Interviewer: What surface does this binder cover?

Designer: It lies across a sheet of strands and the adjoining loops on cyclic pyranopterin monophosphate synthase. It is a 68-residue minibinder that meets the target mainly through its second and third helices. Every structure and binding effect described here is computed, not measured.

Interviewer: The target sequence is: MLTHIDTNGNAQMVDITEKNITQRLALATGLINMKYETLSLIQSQGHKKGDVLTVAKIAGIQAAKNTSNLIPLCHPISITGIEINFIIDMSASSITCTAKVECAGQTGVEMEALAAVSICLLTIYDMCKAVDRGMCISEIKLLEKSGGKAGDWMAR

The starting binder, our first baseline, is: MRELTPKQEQNRRKMLAVFEALKKEEGATDEQAEEIKENFGEQVLNIGPDYATILLVFKRSLKRIRAQ

The predicted pose of the binder on its target:
């Protein structure tokens, strides 16, 4: 049953008035592939203020906080924690982004985690596109969630 | 300098234990598991013992290695 469609076929926000406030967590991931030379350039700047990954992390944090402005039927959520990490794979010429988002609330933060990853990866693309227009973002997905009535879930 | 704090050393041991468990579960050879560990070990230490992230990195890397 699609929850964002009412009995008349119209879009709706899910009513969460009666839901309990619980501790909730979501972990999302995504991947960006690029030329080896592009990745080497990113890595060489990794200790500078305003480097690509630092800017991307900030952008992802902002995206998580603004998710309800981007995804119209999402509820505004008071996020209590955001942790964004990057894993560099020189052999595959890629960067993996993970975003872990926490709240105490009536609904989950899956969309906040996914939005954070998405905007992190778009920010990497934007900052590096002058040297590598062929970068490819892929595999944006949820890895884990916990809390709420539906219980815990982890990707296989 | 490769000196680790006591906390970092504890995290390294936990991460190595997770790598060994995944090697068994996924049927990786010693060589394959060592390549993955060398490629990601220090970075994964900084993230901490996040099983879902380690699993993702391990499986993706193993699939790539097997496809070579």
């Amino acid at each position: 049953m699609l929850t964002h469609i009412d009995t008349n076929g119209n879009a709706q926000m899910v009513d969460i008035t009666e839901k309990n406030i619980t501790q909730r967590l979501a972990l999302a991931t995504g991947l960006i592939n690029m030329k080896y030379e592009t990745l080497s350039l990113i890595q060489s700047q990794g200790h500078k203020k305003g480097d690509v990954l630092t800017v991307a992390k900030i952008a992802g944090i902002q995206a998580a906080k603004n998710t309800s402005n981007l995804i119209p039927l999402c509820h505004p959520i008071s996020i209590t924690g955001i942790e964004i990490n990057f894993i560099i794979d020189m052999s595959a010429s890629s960067i993996t982004c993970t975003a872990k988002v926490e709240c105490a609330g009536q609904t989950g933060v899956e969309m906040e985690a996914l939005a954070a990853v998405s905007i992190c990866l778009l920010t990497i693309y934007d900052m590096c596109k002058a040297v590598d227009r062929g970068m490819c973002i892929s595999e944006i997905k949820l890895l884990e969630k916990s809390g709420g009535k539906a219980g815990d879930w982890m990707a296989r | 300098m490769r000196e680790l704090t006591p906390k970092q050393e504890q995290n390294r041991r936990k991460m190595l234990a997770v790598f060994e468990a995944l090697k068994k579960e996924e049927g990786a050879t010693d060589e394959q598991a060592e390549e993955i560990k060398e490629n990601f070990g220090e970075q994964v230490l900084n993230i901490g013992p996040d099983y879902a992230t380690i699993l993702l990195v391990f499986k993706r890397s193993l699939k790539r290695i097997r496809a070579q």

What does the binder mutation Q43→V do?

Designer: It is predicted to weaken binding greatly. Q43, on helix 2, rests against target I87 and I88 and hydrogen-bonds to the I88 backbone. Valine is shorter and cannot make that bond, which may explain why the variant has no reliable placement.

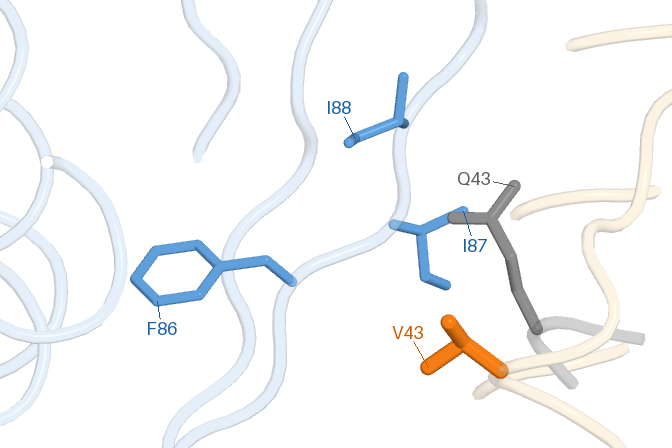
Q43→V overlaid on the baseline pose near target F86, I87 and I88, with the old side chain gray, the new one orange and target residues blue. These views use one predicted model apiece and draw its polar contacts as dashes; the text follows the consensus of the predictions, so the two can differ.

Interviewer: And Q43→L?

Designer: This too is expected to hurt badly, leaving the docking uncertain. Leucine is closer to glutamine in size and suits a helix, so the missing amide looks like the shared problem.

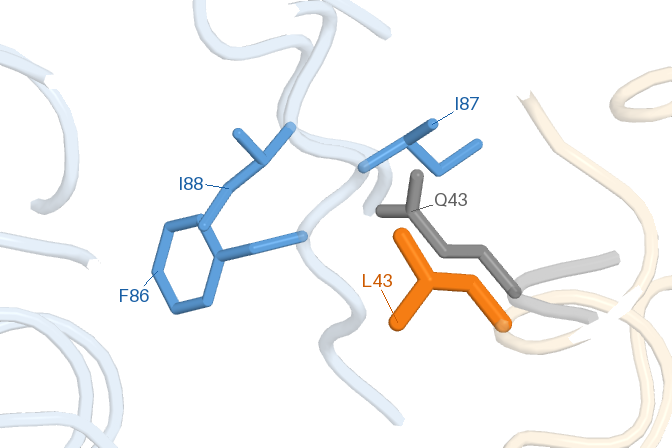
Q43→L beside target F86, I87 and I88.

Interviewer: What about T53→A?

Designer: The predicted effect is neutral, so the baseline stays. On helix 3, threonine only grazes target L27, I87 and T98, while alanine settles against T98. A few contacts shift elsewhere, and the hydroxyl seems dispensable.

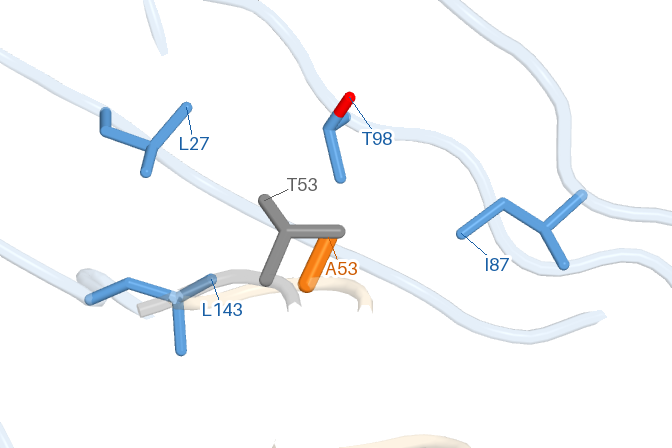
T53→A with target L27, I87, T98 and L143.

Interviewer: How does F40→Y + I47→S + A52→R fare?

Designer: It is predicted to diminish binding. Tyrosine keeps phenylalanine's contacts with target I87 and D89 and adds a hydrogen bond to D89. Where alanine hardly reaches the target, arginine lies against L27 and M154 and bonds to the A155 backbone. Serine, however, loses isoleucine's packing against target N85 and I87. That loss may outweigh the gains, though no mutation is isolated.

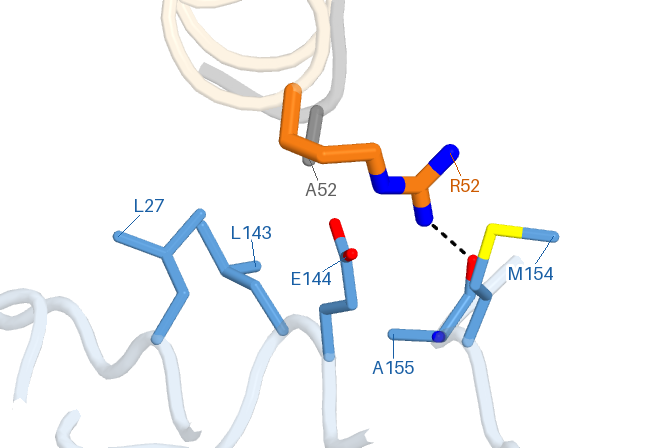
A52→R with target L27, L143, E144, M154 and A155.

Interviewer: What about N39→H + F40→K + D50→M?

Designer: The predicted effect is strongly negative, with no dependable binding position. In the baseline, N39 hydrogen-bonds to target D89 and S91, F40 covers target I87, and D50 forms a salt bridge with target K100. Losing an aromatic ring and a charge pair together could be responsible.

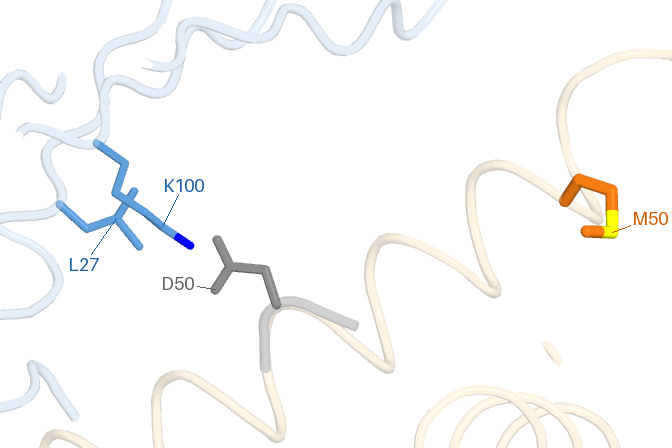
D50→M overlaid on the baseline pose near target L27 and K100.

Interviewer: And R60→F?

Designer: It is predicted to weaken binding sharply. From helix 3, R60 lies against target L31, hydrogen-bonds to T96 and pairs with the charge of E139. Phenylalanine could supply packing but neither polar interaction, probably explaining why no clear complex emerges.

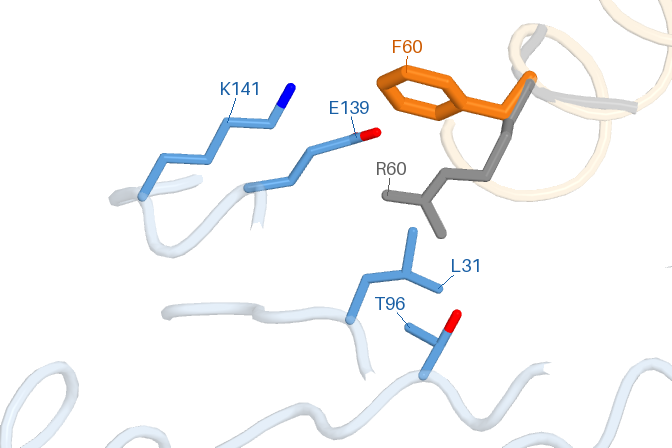
R60→F overlaid on the baseline pose near target L31, T96, E139 and K141.

Interviewer: What comes of Q43→E + A52→V + R64→L?

Designer: The combination is expected to hurt severely, and its placement is unclear. Glutamate has glutamine's shape but, when charged, cannot donate a hydrogen bond, which may matter at the target's I88 backbone. Added bulk at binder position 52, or replacing the arginine that touches target A92, could also contribute.

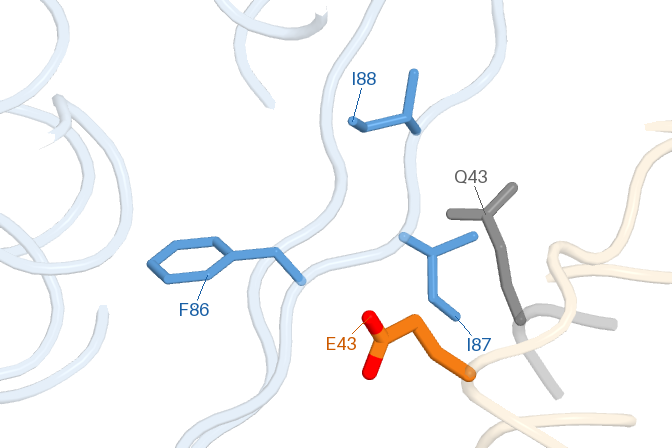
Q43→E overlaid on the baseline pose near target F86, I87 and I88.

Interviewer: And K37→L + N39→Q + R66→K?

Designer: This is predicted to strengthen binding, and all three mutations enter the baseline. Q39 keeps asparagine's hydrogen bonds to target D89 and S91, while binder positions 37 and 66 make no lasting target contact before or after. The contacts don't explain the gain. Glutamine generally suits helices better than asparagine, but the credit belongs to the set.

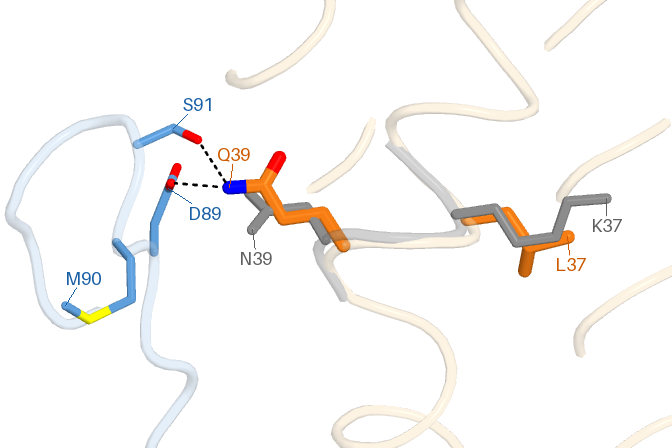
N39→Q and K37→L, shown with target D89, M90 and S91.

Interviewer: From there, what does Q39→N + V57→A + R60→P do?

Designer: It is predicted to diminish binding greatly, with no settled fit. Asparagine merely restores the starting residue, so suspicion falls on the others. Alanine shortens a side chain that meets target I87. Proline removes arginine's links to target L31, T96 and E139 and may distort helix 3.

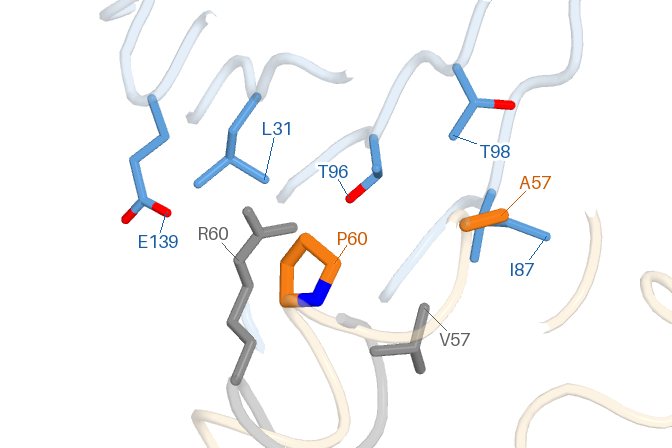
R60→P and V57→A with target L31, I87, T96, T98 and E139.

Interviewer: What about I47→E + L56→V + R60→E?

Designer: The predicted effect is heavily negative, and the docking is unresolved. Glutamate at binder position 60 would face target E139, plausibly turning attraction into repulsion. The other mutations put a charge where isoleucine meets target N85 and I87, and shorten the side chain reaching target T29.

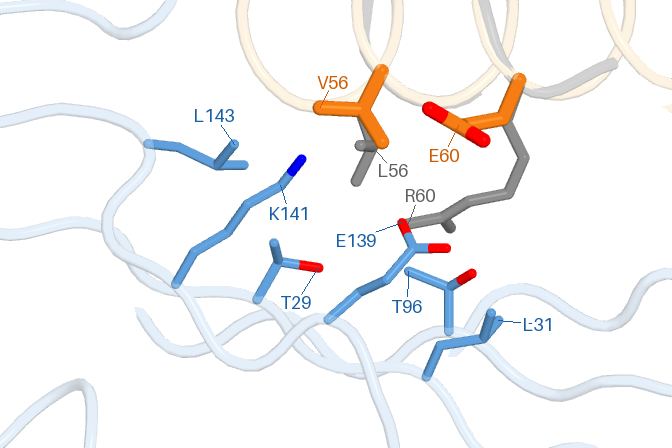
L56→V and R60→E overlaid on the baseline pose near target T29, L31, T96, E139, K141 and L143.

Interviewer: And Q39→L + F40→Y + Q43→R?

Designer: Together they are expected to hurt a great deal, giving no trustworthy arrangement. Helix 2 loses the amides that bond to target D89, S91 and the I88 backbone. Tyrosine fits at binder position 40 in an earlier variant, so those losses seem the likelier cause.

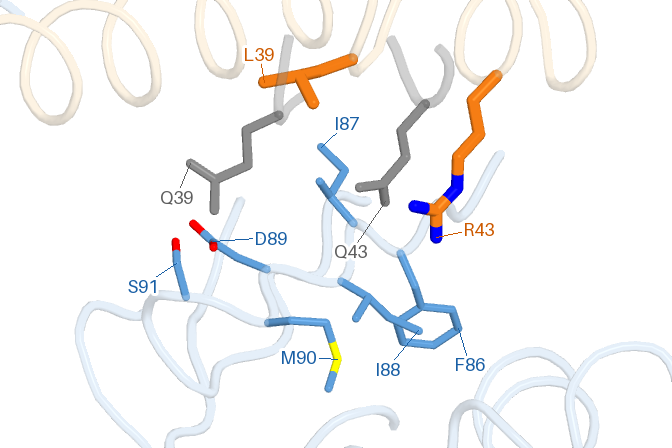
Q43→R and Q39→L with target F86, I87, I88, D89, M90 and S91.

Interviewer: How about Q43→R + L55→P + L56→A?

Designer: That is predicted to weaken binding drastically, and the binder cannot be placed reliably. Arginine may be too long to replace glutamine at target I88, and alanine offers target T29 less surface than leucine. L55 only brushes target A155, but proline there could disrupt helix 3.

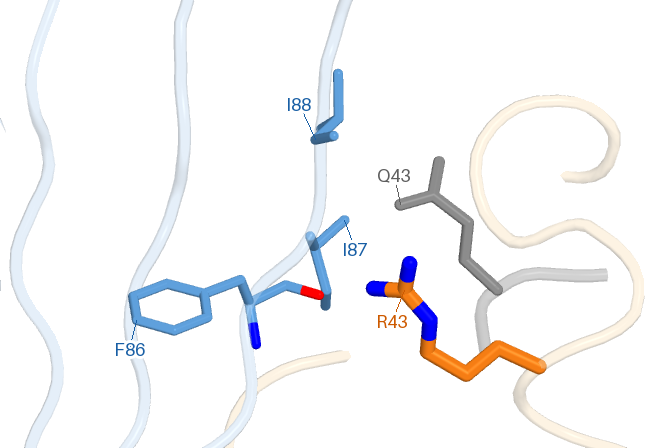
Q43→R overlaid on the baseline pose near target F86, I87 and I88.

Interviewer: What does E9→Q do?

Designer: Predicted binding is essentially unchanged, and the mutation is not kept. Neither side chain on helix 1 steadily touches the target, so this charge appears to matter little.

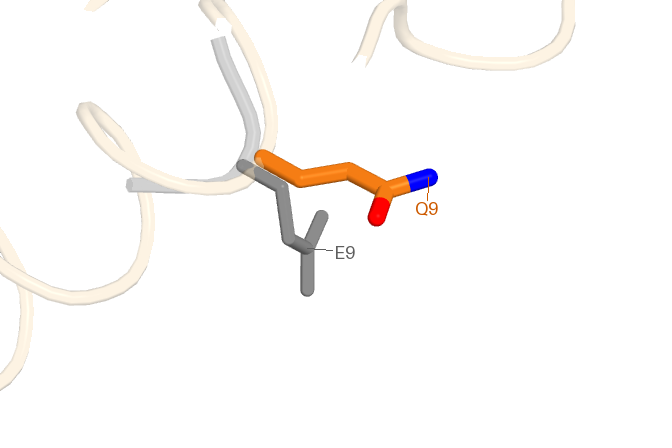
E9→Q, with no target residue close enough to draw.

Interviewer: And K59→N + R60→W + R64→K?

Designer: The predicted effect is strongly negative. In the baseline, K59 bonds to the target's R156 backbone, R60 engages target L31, T96 and E139, and R64 skims the target around S91. The variant sits differently: N59 meets target L70, W60 lies on target I119 and L122, and K64 pairs with target D126. These new contacts apparently fail to make up for the original ones.

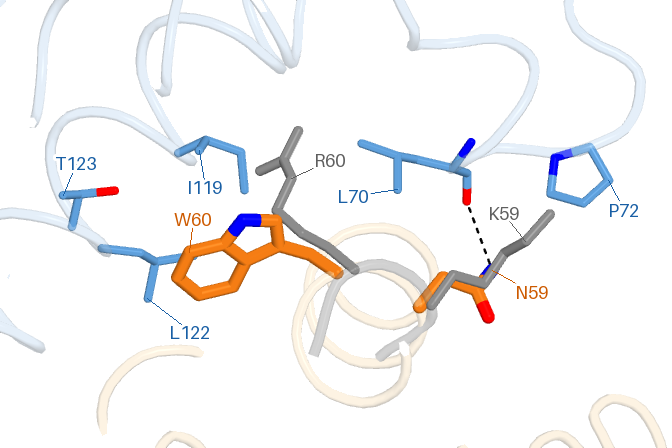
R60→W and K59→N, with the old binder overlaid on the new pose near target L70, P72, I119, L122 and T123.

Interviewer: What about A33→L?

Designer: It is predicted to boost binding greatly and joins the baseline. Neither residue at this helix 2 position has a steady target contact, so the effect looks indirect. Binder P49 gains packing against target I87, and binder D50 against target L27 and K100. Meanwhile, binder Q43 and I47 lose touch with I87, and binder Y51 with target M154. Leucine may adjust how the helices fit together, though the contacts don't establish that.

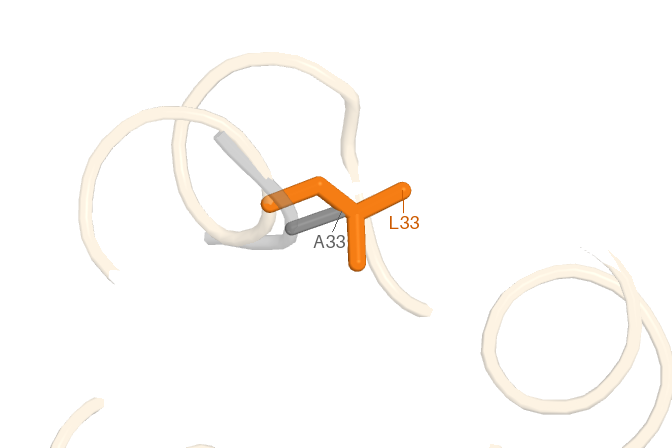
A33→L, with no target residue close enough to draw.

Interviewer: And I47→R + T53→M + R60→M?

Designer: This is expected to hurt severely, with no convincing docked structure. Methionine cannot reproduce R60's bonds to target T96 and E139. Arginine brings charge where I47 meets target N85, and enlarging T53 may crowd target T98. Their separate costs are unknown.

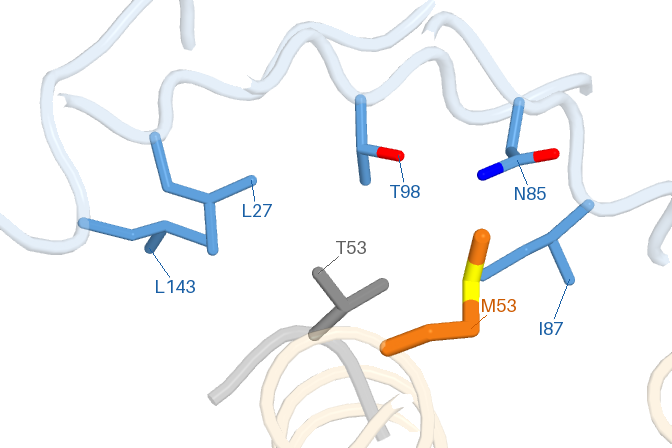
T53→M with target L27, N85, I87, T98 and L143.

Interviewer: Which design comes out best overall?

Designer: The one carrying A33→L + K37→L + N39→Q + R66→K, which is predicted to bind far better than the start and has a confidently modelled interface.

Its sequence is: MRELTPKQEQNRRKMLAVFEALKKEEGATDEQLEEILEQFGEQVLNIGPDYATILLVFKRSLKRIKAQ

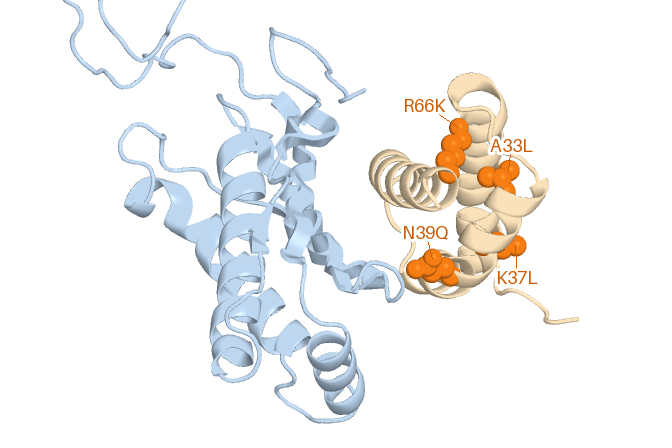
The final complex, with the target pale blue, the binder pale orange and side chains that differ from the start as orange spheres.

Interviewer: What does this target want from a binder?

Designer: The predictions favor two polar anchors, both supported by single mutations: glutamine at binder position 43 for the target's I88 backbone, and arginine at 60 for target L31, T96 and E139.

Around them, with less direct evidence, they favor an amide at 39 and a positive charge at 64 for target D89, and an acid at 50 for target K100. Nonpolar binder residues cover the sheet: F40, P49 and V57 at target I87, I47 at target N85, and A52 and L56 at target L143. Small side chains suit binder position 53, and leucine is favored at 33 despite lying outside the interface.

They argue against trading either anchor for a hydrophobic residue. More tentatively, since these changes come only in combinations, they disfavor reversing the charge at 60, trimming the nonpolar contacts and putting proline in helix 3.